# Minibinder mutations against a Lactobacillaceae SGNH esterase domain protein

The target is an SGNH hydrolase-type esterase domain-containing protein from Lactobacillaceae.

Target sequence: MDFTNKTVVTLGDSVTRGFDGTVNLRYNYPQYLAKYYNCRVSNNGINGATIYETLEKEIEKIKDKKYDIIVLMIGTNDYGHLDVPLVRVISKLTRLVRKLISEHHEAKIYAVLPLTRFDEDKNAANMIRYSDYTFNQLLDGLTEVYSAFQIPFIDWREYHSEFITDFNYKDMYQDQHVHPNAYTYRKLAFYIGDFIKNN

Starting minibinder sequence: IMEPLENFPLDPSLDPEDLAELKLKQRILIRVMRRRGGILLREARGNRARTAEVYAIMRRDVAEMVEILAETRANFQARRRRRRAARQ

Folding the sequences together gives this model.
Amino acid sequence: MDFTNKTVVTLGDSVTRGFDGTVNLRYNYPQYLAKYYNCRVSNNGINGATIYETLEKEIEKIKDKKYDIIVLMIGTNDYGHLDVPLVRVISKLTRLVRKLISEHHEAKIYAVLPLTRFDEDKNAANMIRYSDYTFNQLLDGLTEVYSAFQIPFIDWREYHSEFITDFNYKDMYQDQHVHPNAYTYRKLAFYIGDFIKNN
Amino acid sequence: IMEPLENFPLDPSLDPEDLAELKLKQRILIRVMRRRGGILLREARGNRARTAEVYAIMRRDVAEMVEILAETRANFQARRRRRRAARQ
């Protein structure tokens, strides 16, 4: 959809907030959306946010507000920090997505799966960290939820898979792990903005 | 292995919105289990011991999914009771 002059709220974690591993950048993907797509953005990203512990609070904070577009990008910290089983994370997301839809009939919801991440200099796709699943298994579970609600979503494994790779992540991530630098935040905004326009 | 999840008894007397939500959660969990189980079985490559380990993992996961559905059903049953009591 063309979203010029539309109101956009972005929900998520440090990648939504604009954290680079050291500071919250003024130029982050929601800010670049506002700049390049001429929309009005409310950035509600919270550093360290998870689906399981944090997303409900983010949804509650916007309960009485109206938006044209909601962008949801969250889940990397469930994988990276929590020992909560995958099925519990997925059950929680299912409930929270329904809540978000029911409270925001005015909004079109778009989801963005977490970016490719690197832990201990290895691609996390097939690594188990604190719980019972690999990063790819998290991504698969998230796609099942968003598909069931007919929410359009970006999966970086299929959509611009050249964006963050085993060969470029040290240049794209300021911390060489999960947090984009300013250049990468700008590209993230163009990929998300174009996705919204075409879906 | 999937039968306890696929055959999970829904409560048709739940409020319609709650029944729909319970059914949706069941469908999502079935899809997650099928996708995850498929990957694990392919990675076992027909090895008998590894295949047996995968089935043990899947049975444990299905049991947890059934527990999640039962918790959700109980919460909706309690919500229905509170709603009926509040109308009296």

All structures and binding effects described here are computed predictions, not measurements.

Round 1. Arg35Val changes an arginine in binder helix 2 that rests against target Asp140, forms salt bridges with target Asp140 and Glu144, and lies near the like charge of target Arg157. The mutation is predicted to be very harmful, and the starting design remains the current lead. Valine still touches Asp140 but cannot form salt bridges. Next door, binder Arg36 loses its salt bridge to target Asp132 and its packing against target Asp132 and Gln137, while gaining a hydrogen bond to Gln137. This acidic patch probably needs a long, positive side chain, even with Arg157 nearby.

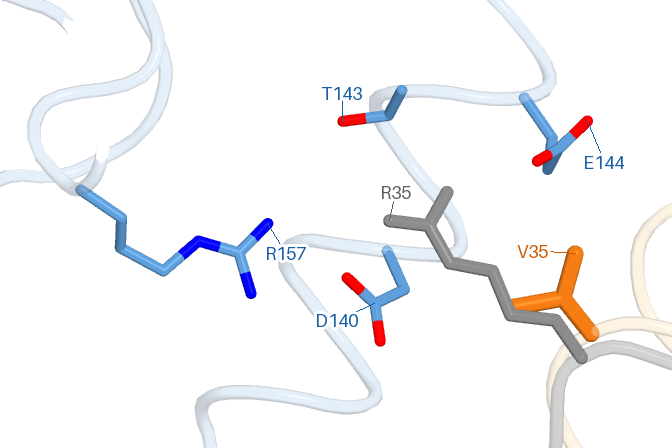
Arg35Val beside target Asp140, Thr143, Glu144 and Arg157, with the old side chain in gray, the new one in orange and target residues in blue. In every panel, a dashed line is a polar contact in that particular model; a bond that most other predictions lack is treated as absent in the text.

Round 2. Leu40Ile replaces a helix 2 leucine that only grazes target Gln137. The variant comes out behind in the prediction, so Leu40 stays. Isoleucine makes the same marginal contact, leaving the result unexplained by the interface. One possibility is that its branch next to the backbone suits the helix less well.

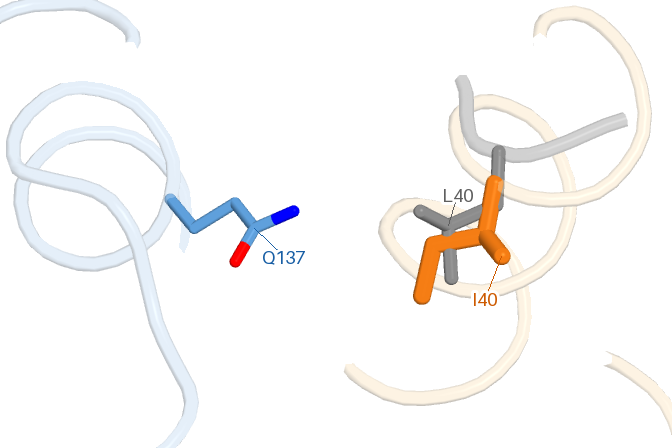
Leu40Ile, shown with target Gln137.

Round 3. Asn75Glu alters a position in binder helix 3 where asparagine has no consistent contact with the target. The change is predicted to be helpful, and this variant becomes the current lead. Glu75 forms a salt bridge with target Arg95. The extra length and negative charge likely let a previously idle position pair with this basic part of the target surface.

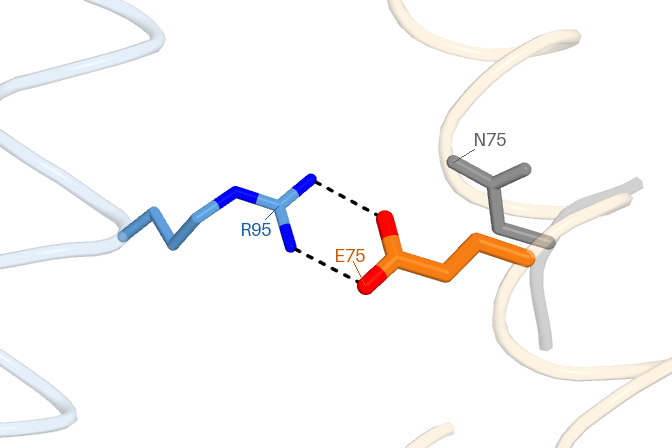
Asn75Glu, shown with target Arg95.

Round 4. Thr72Val swaps a hydroxyl for a methyl group on a helix 3 residue that brushes target Arg95. The variant is expected to be a far weaker binder than the current lead and is set aside. It cannot be placed reliably on the target, so there are no new contacts to interpret. Since the two side chains are nearly the same shape, the polarity of threonine may be what matters here.

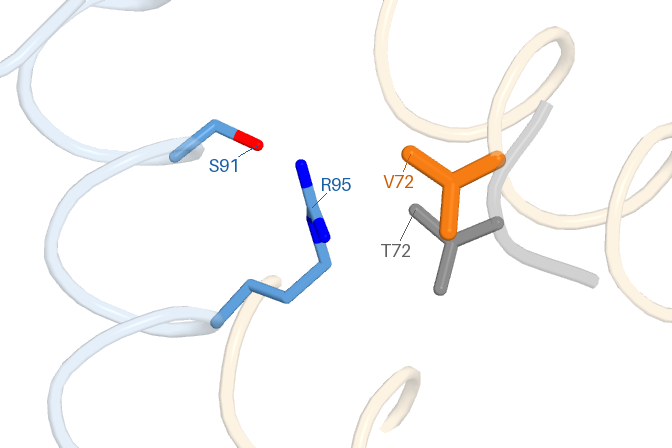
Thr72Val, with target Ser91 and Arg95.

Round 5. Ile28Val shortens a helix 2 side chain that nestles against target Thr94, Val145 and Ala148. The mutation is predicted to be harmless but brings no clear gain, and the current lead keeps Ile28. Of those partners, valine retains only Val145, while binder Glu21 picks up a salt bridge with target Arg95. A smaller hydrophobic residue may be enough for this largely nonpolar patch, or the added charge pair may offset the lost packing.

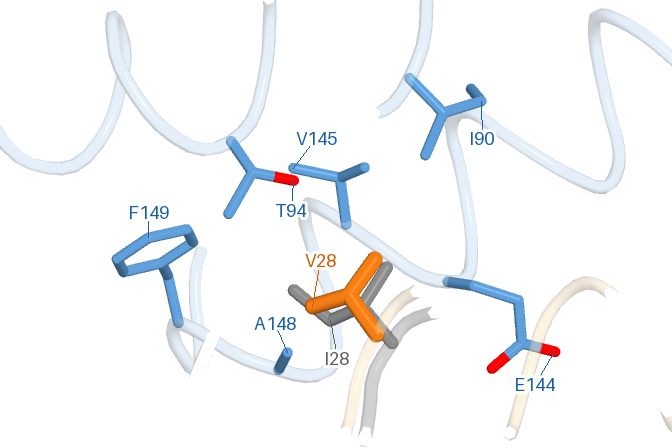
Ile28Val among target Ile90, Thr94, Glu144, Val145, Ala148 and Phe149.

Round 6. Glu75Trp puts a large aromatic residue in place of the helix 3 glutamate that pairs with target Arg95. In the prediction it comes out far behind, and Glu75 is retained. The modelled complex is too uncertain to show what tryptophan touches. Tryptophan cannot supply the salt bridge, but neither can the original asparagine, so its bulk or hydrophobicity may impose a further cost.

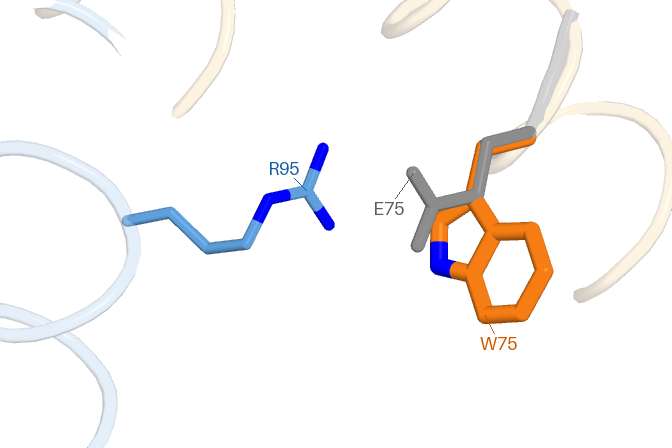
Glu75Trp near target Arg95, with the variant superimposed on the earlier design's pose.

Round 7. Lys25Leu replaces a helix 2 lysine that lies against target Ser91 and hydrogen bonds to it, close to the positive charge of target Arg95. This variant is expected to be a stronger binder and takes over as the current lead. Leu25 sits against target Ser91 and Thr94. Target Arg95 gains a salt bridge from binder Glu21 and packing from binder Phe76, although binder Arg35 loses a hydrogen bond to target Thr143. Removing the repulsion near Arg95 and adding nonpolar contact plausibly outweigh the lost hydrogen bonds.

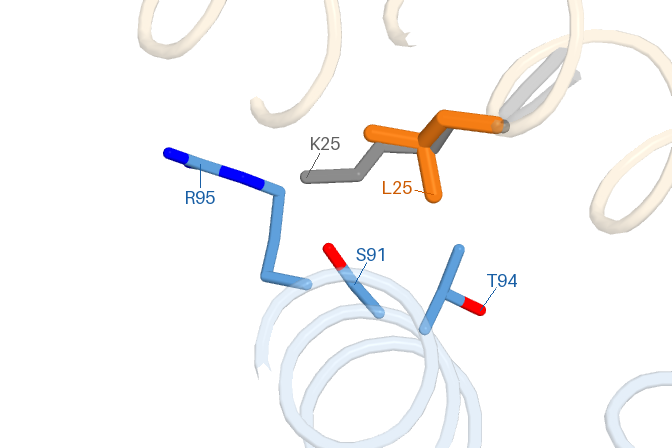
Lys25Leu, with target Ser91, Thr94 and Arg95.

Round 8. Ile68Lys introduces a charge in helix 3, where isoleucine presses against target Val87, Arg88 and Ser91. It is predicted to be severely damaging and is not carried forward. Lysine keeps only the Ser91 contact. Binder Glu21 and Phe76 also lose their interactions with target Arg95, while binder Arg36 gains a hydrogen bond to target Gln137. The likely problem is that hydrophobic cover for Val87 is exchanged for a positive charge near Arg88.

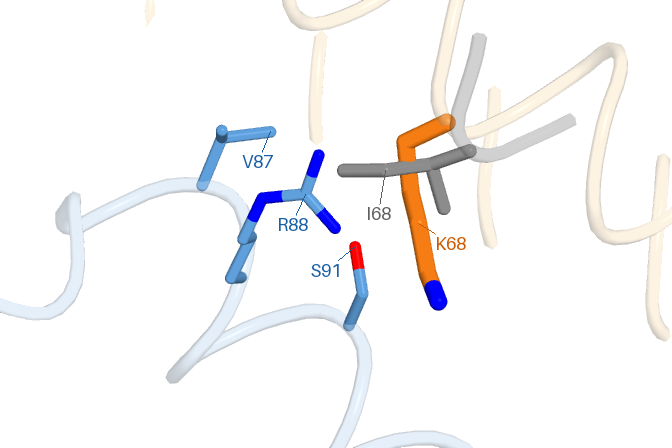
Ile68Lys, with target Val87, Arg88 and Ser91.

Round 9. Glu21Asp shortens an acidic helix 2 residue that forms a salt bridge with target Arg95 and leans on target Arg98. The variant comes out about level in the prediction, leaving the current lead unchanged. Asp21 still touches Arg98 and now makes its salt bridge there instead of with Arg95. With these arginines close together, an acid of either length appears able to find a partner.

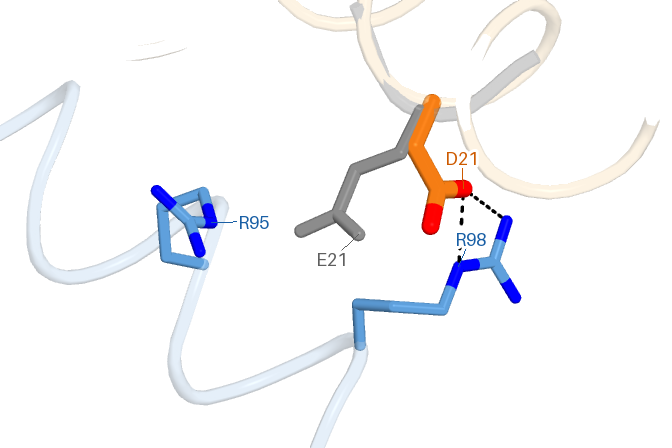
Glu21Asp, with target Arg95 and Arg98.

Round 10. Leu29Arg changes a helix 2 leucine that has only glancing contact with target Val87. A much weaker binder is expected, so Leu29 stays. No dependable bound arrangement emerges for the variant, which leaves the cause uncertain. Arginine may bring a long, charged group too near the hydrophobic Val87, or it may disturb packing within the binder.

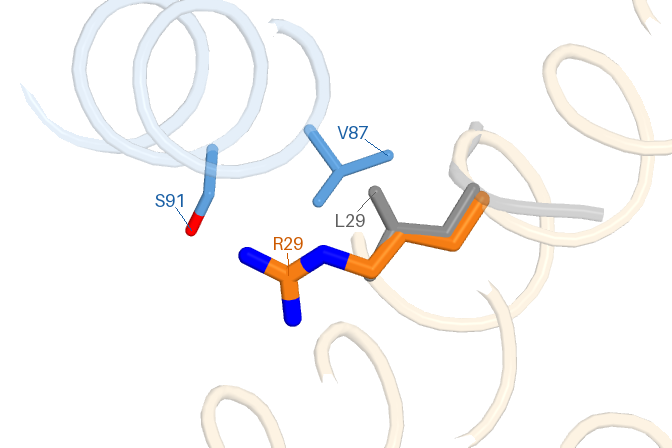
Leu29Arg near target Val87 and Ser91, with the variant overlaid on the earlier design's pose.

Round 11. Arg35Glu reverses the charge of the helix 2 residue that lies against target Asp140 and pairs with target Asp140 and Glu144, near target Arg157. The reversal is predicted to be highly damaging, and the current lead keeps Arg35. The variant's position on the target is unresolved, but repulsion from Asp140 and Glu144 probably outweighs any attraction to Arg157. Together with the valine in round 1, this suggests that the positive charge is important here.

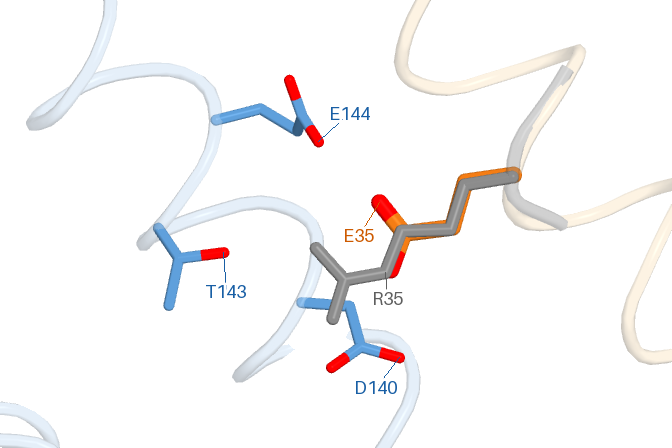
Arg35Glu, with target Asp140, Thr143 and Glu144.

Round 12. Met33Val places a smaller, branched side chain at a helix 2 position with no persistent target contact. The mutation is predicted to be advantageous and joins Glu75 and Leu25 in the current lead. Val33 does not engage the target either, but binder Asp61 in helix 3 now rests against target Val87. The effect is presumably indirect, perhaps a shift in how the binder's helices sit together, though the contacts do not establish this.

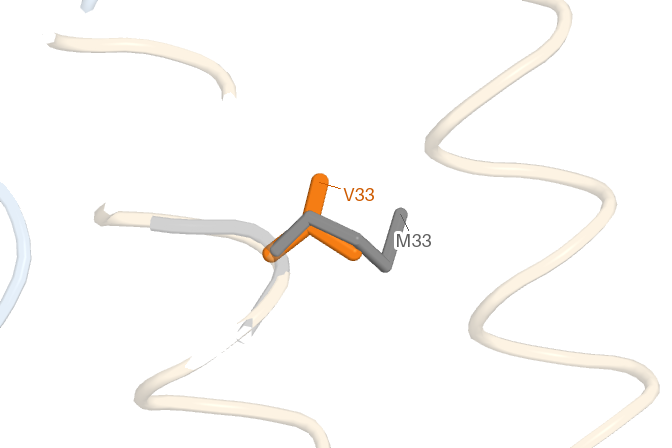
Met33Val, with no target residue near enough to be drawn.

Round 13. Arg31His replaces a helix 2 arginine that lies along target Glu144 and forms a salt bridge with it. The substitution is predicted to be tolerated, without an advantage, and is not adopted. Histidine scarcely reaches Glu144. The salt bridge seems dispensable, possibly because binder Arg35 also pairs with that glutamate.

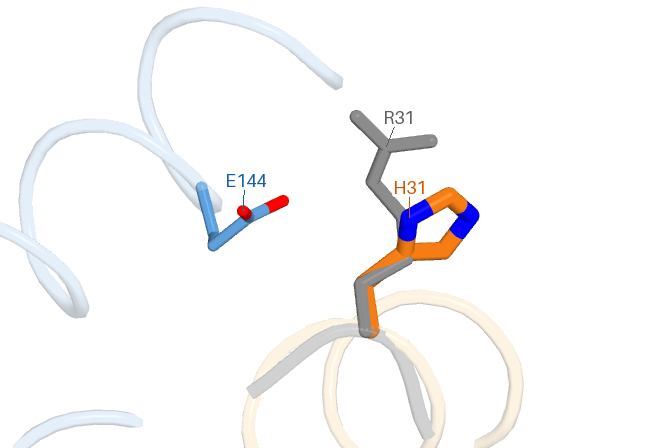
Arg31His, shown with target Glu144.

Round 14. Arg27Gln removes a positive charge from a helix 2 position that makes no lasting contact with the target. The variant comes out neither ahead nor behind in the prediction, and Arg27 remains. Glutamine is similarly unengaged, which fits a position that contributes little to the interface and accepts either polar residue.

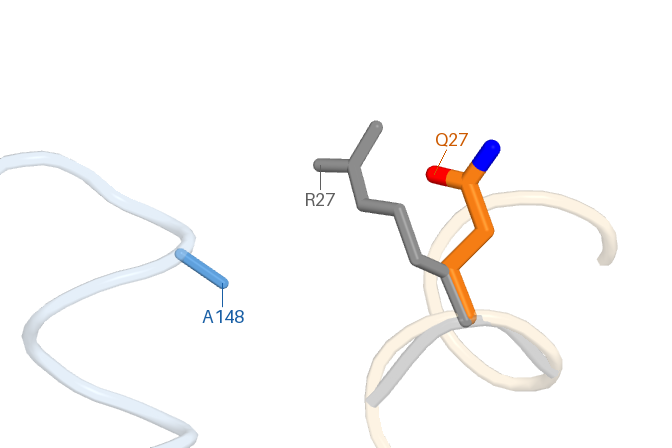
Arg27Gln, shown with target Ala148.

Round 15. Arg31Lys substitutes another basic residue for the helix 2 arginine that touches and pairs with target Glu144. Binding is expected to be about as strong as before, so the current lead stands. Despite its charge, lysine only skims Glu144 and forms no salt bridge. As with histidine, the result suggests that the interface depends little on this pairing.

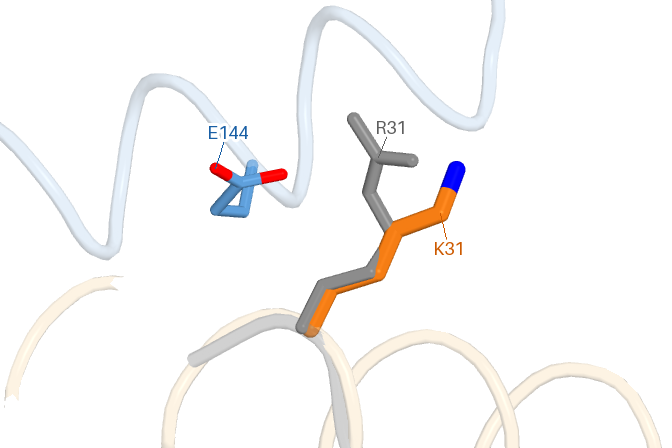
Arg31Lys, shown with target Glu144.

Round 16. Glu21Asp is now made in the design carrying Val33, where binder Glu21 packs against target Arg95 and Arg98 and forms salt bridges with them. The mutation is predicted to be harmless, with no clear benefit, and Glu21 is kept. Aspartate holds on to Arg98 alone, and binder Arg35 loses its packing against target Glu144. In agreement with round 9, pairing with Arg98 appears sufficient for an acid at this position.

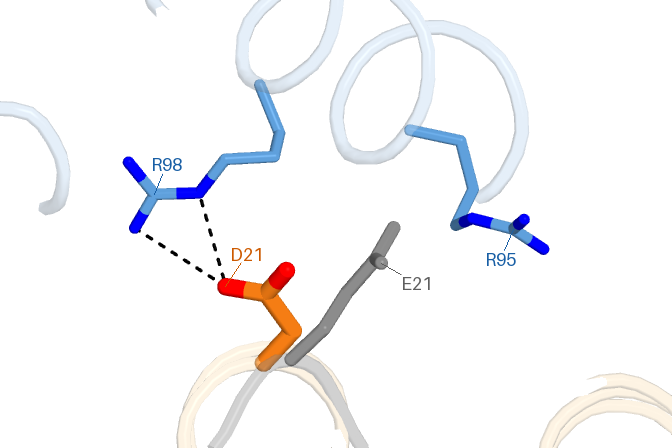
Glu21Asp in the Val33 design, with target Arg95 and Arg98.

The best design overall is the lead from round 12, which carries Lys25Leu, Met33Val and Asn75Glu. It comes out far ahead of the starting design in the prediction, and its interface is modelled with confidence.

Final minibinder sequence: IMEPLENFPLDPSLDPEDLAELKLLQRILIRVVRRRGGILLREARGNRARTAEVYAIMRRDVAEMVEILAETRAEFQARRRRRRAARQ

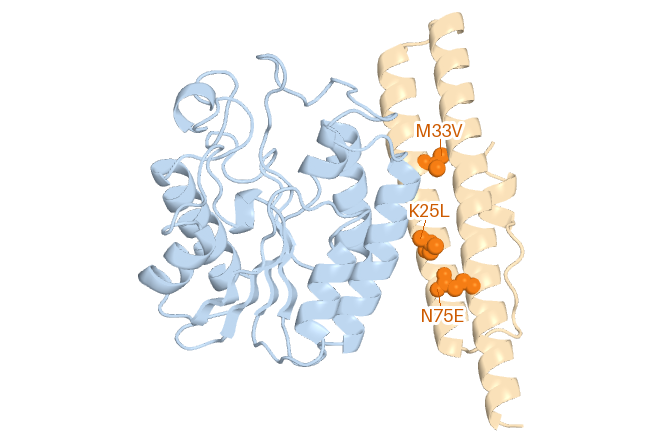
The whole final complex, with the target in pale blue, the binder in pale orange and the side chains that differ from the start as orange spheres.

For this target, the predictions favor a binder with a hydrophobic center flanked by charges that complement the target surface. In helix 2, binder Leu24 meets target Phe149, Leu25 covers target Ser91 and Thr94, and Ile28 lies against target Thr94, Val145 and Ala148. In helix 3, binder Met65 and Ile68 cover target Val87. Leucine at position 25 and isoleucine at 68 are each preferred to lysine, while position 28 accepts the smaller valine.

On the target's acidic flank, the predictions strongly favor arginine at binder position 35, facing target Asp140 and Glu144. Binder position 31 is more permissive, taking histidine or lysine, and position 27 takes glutamine. The basic flank favors acids on the binder: glutamate at position 75 for target Arg95, and glutamate or aspartate at 21 near target Arg95 and Arg98. Binder Glu64, Glu67 and Glu71 pair with target Arg88 in the final model, although no round tests them.

The changes predicted to be most worth avoiding in the binder are valine or glutamate at position 35, lysine at 68, arginine at 29, valine at 72 and tryptophan at 75. Having little target contact does not make a position free to change, since the predictions favor keeping binder Leu29, Leu40 and Thr72, and prefer valine to methionine at position 33.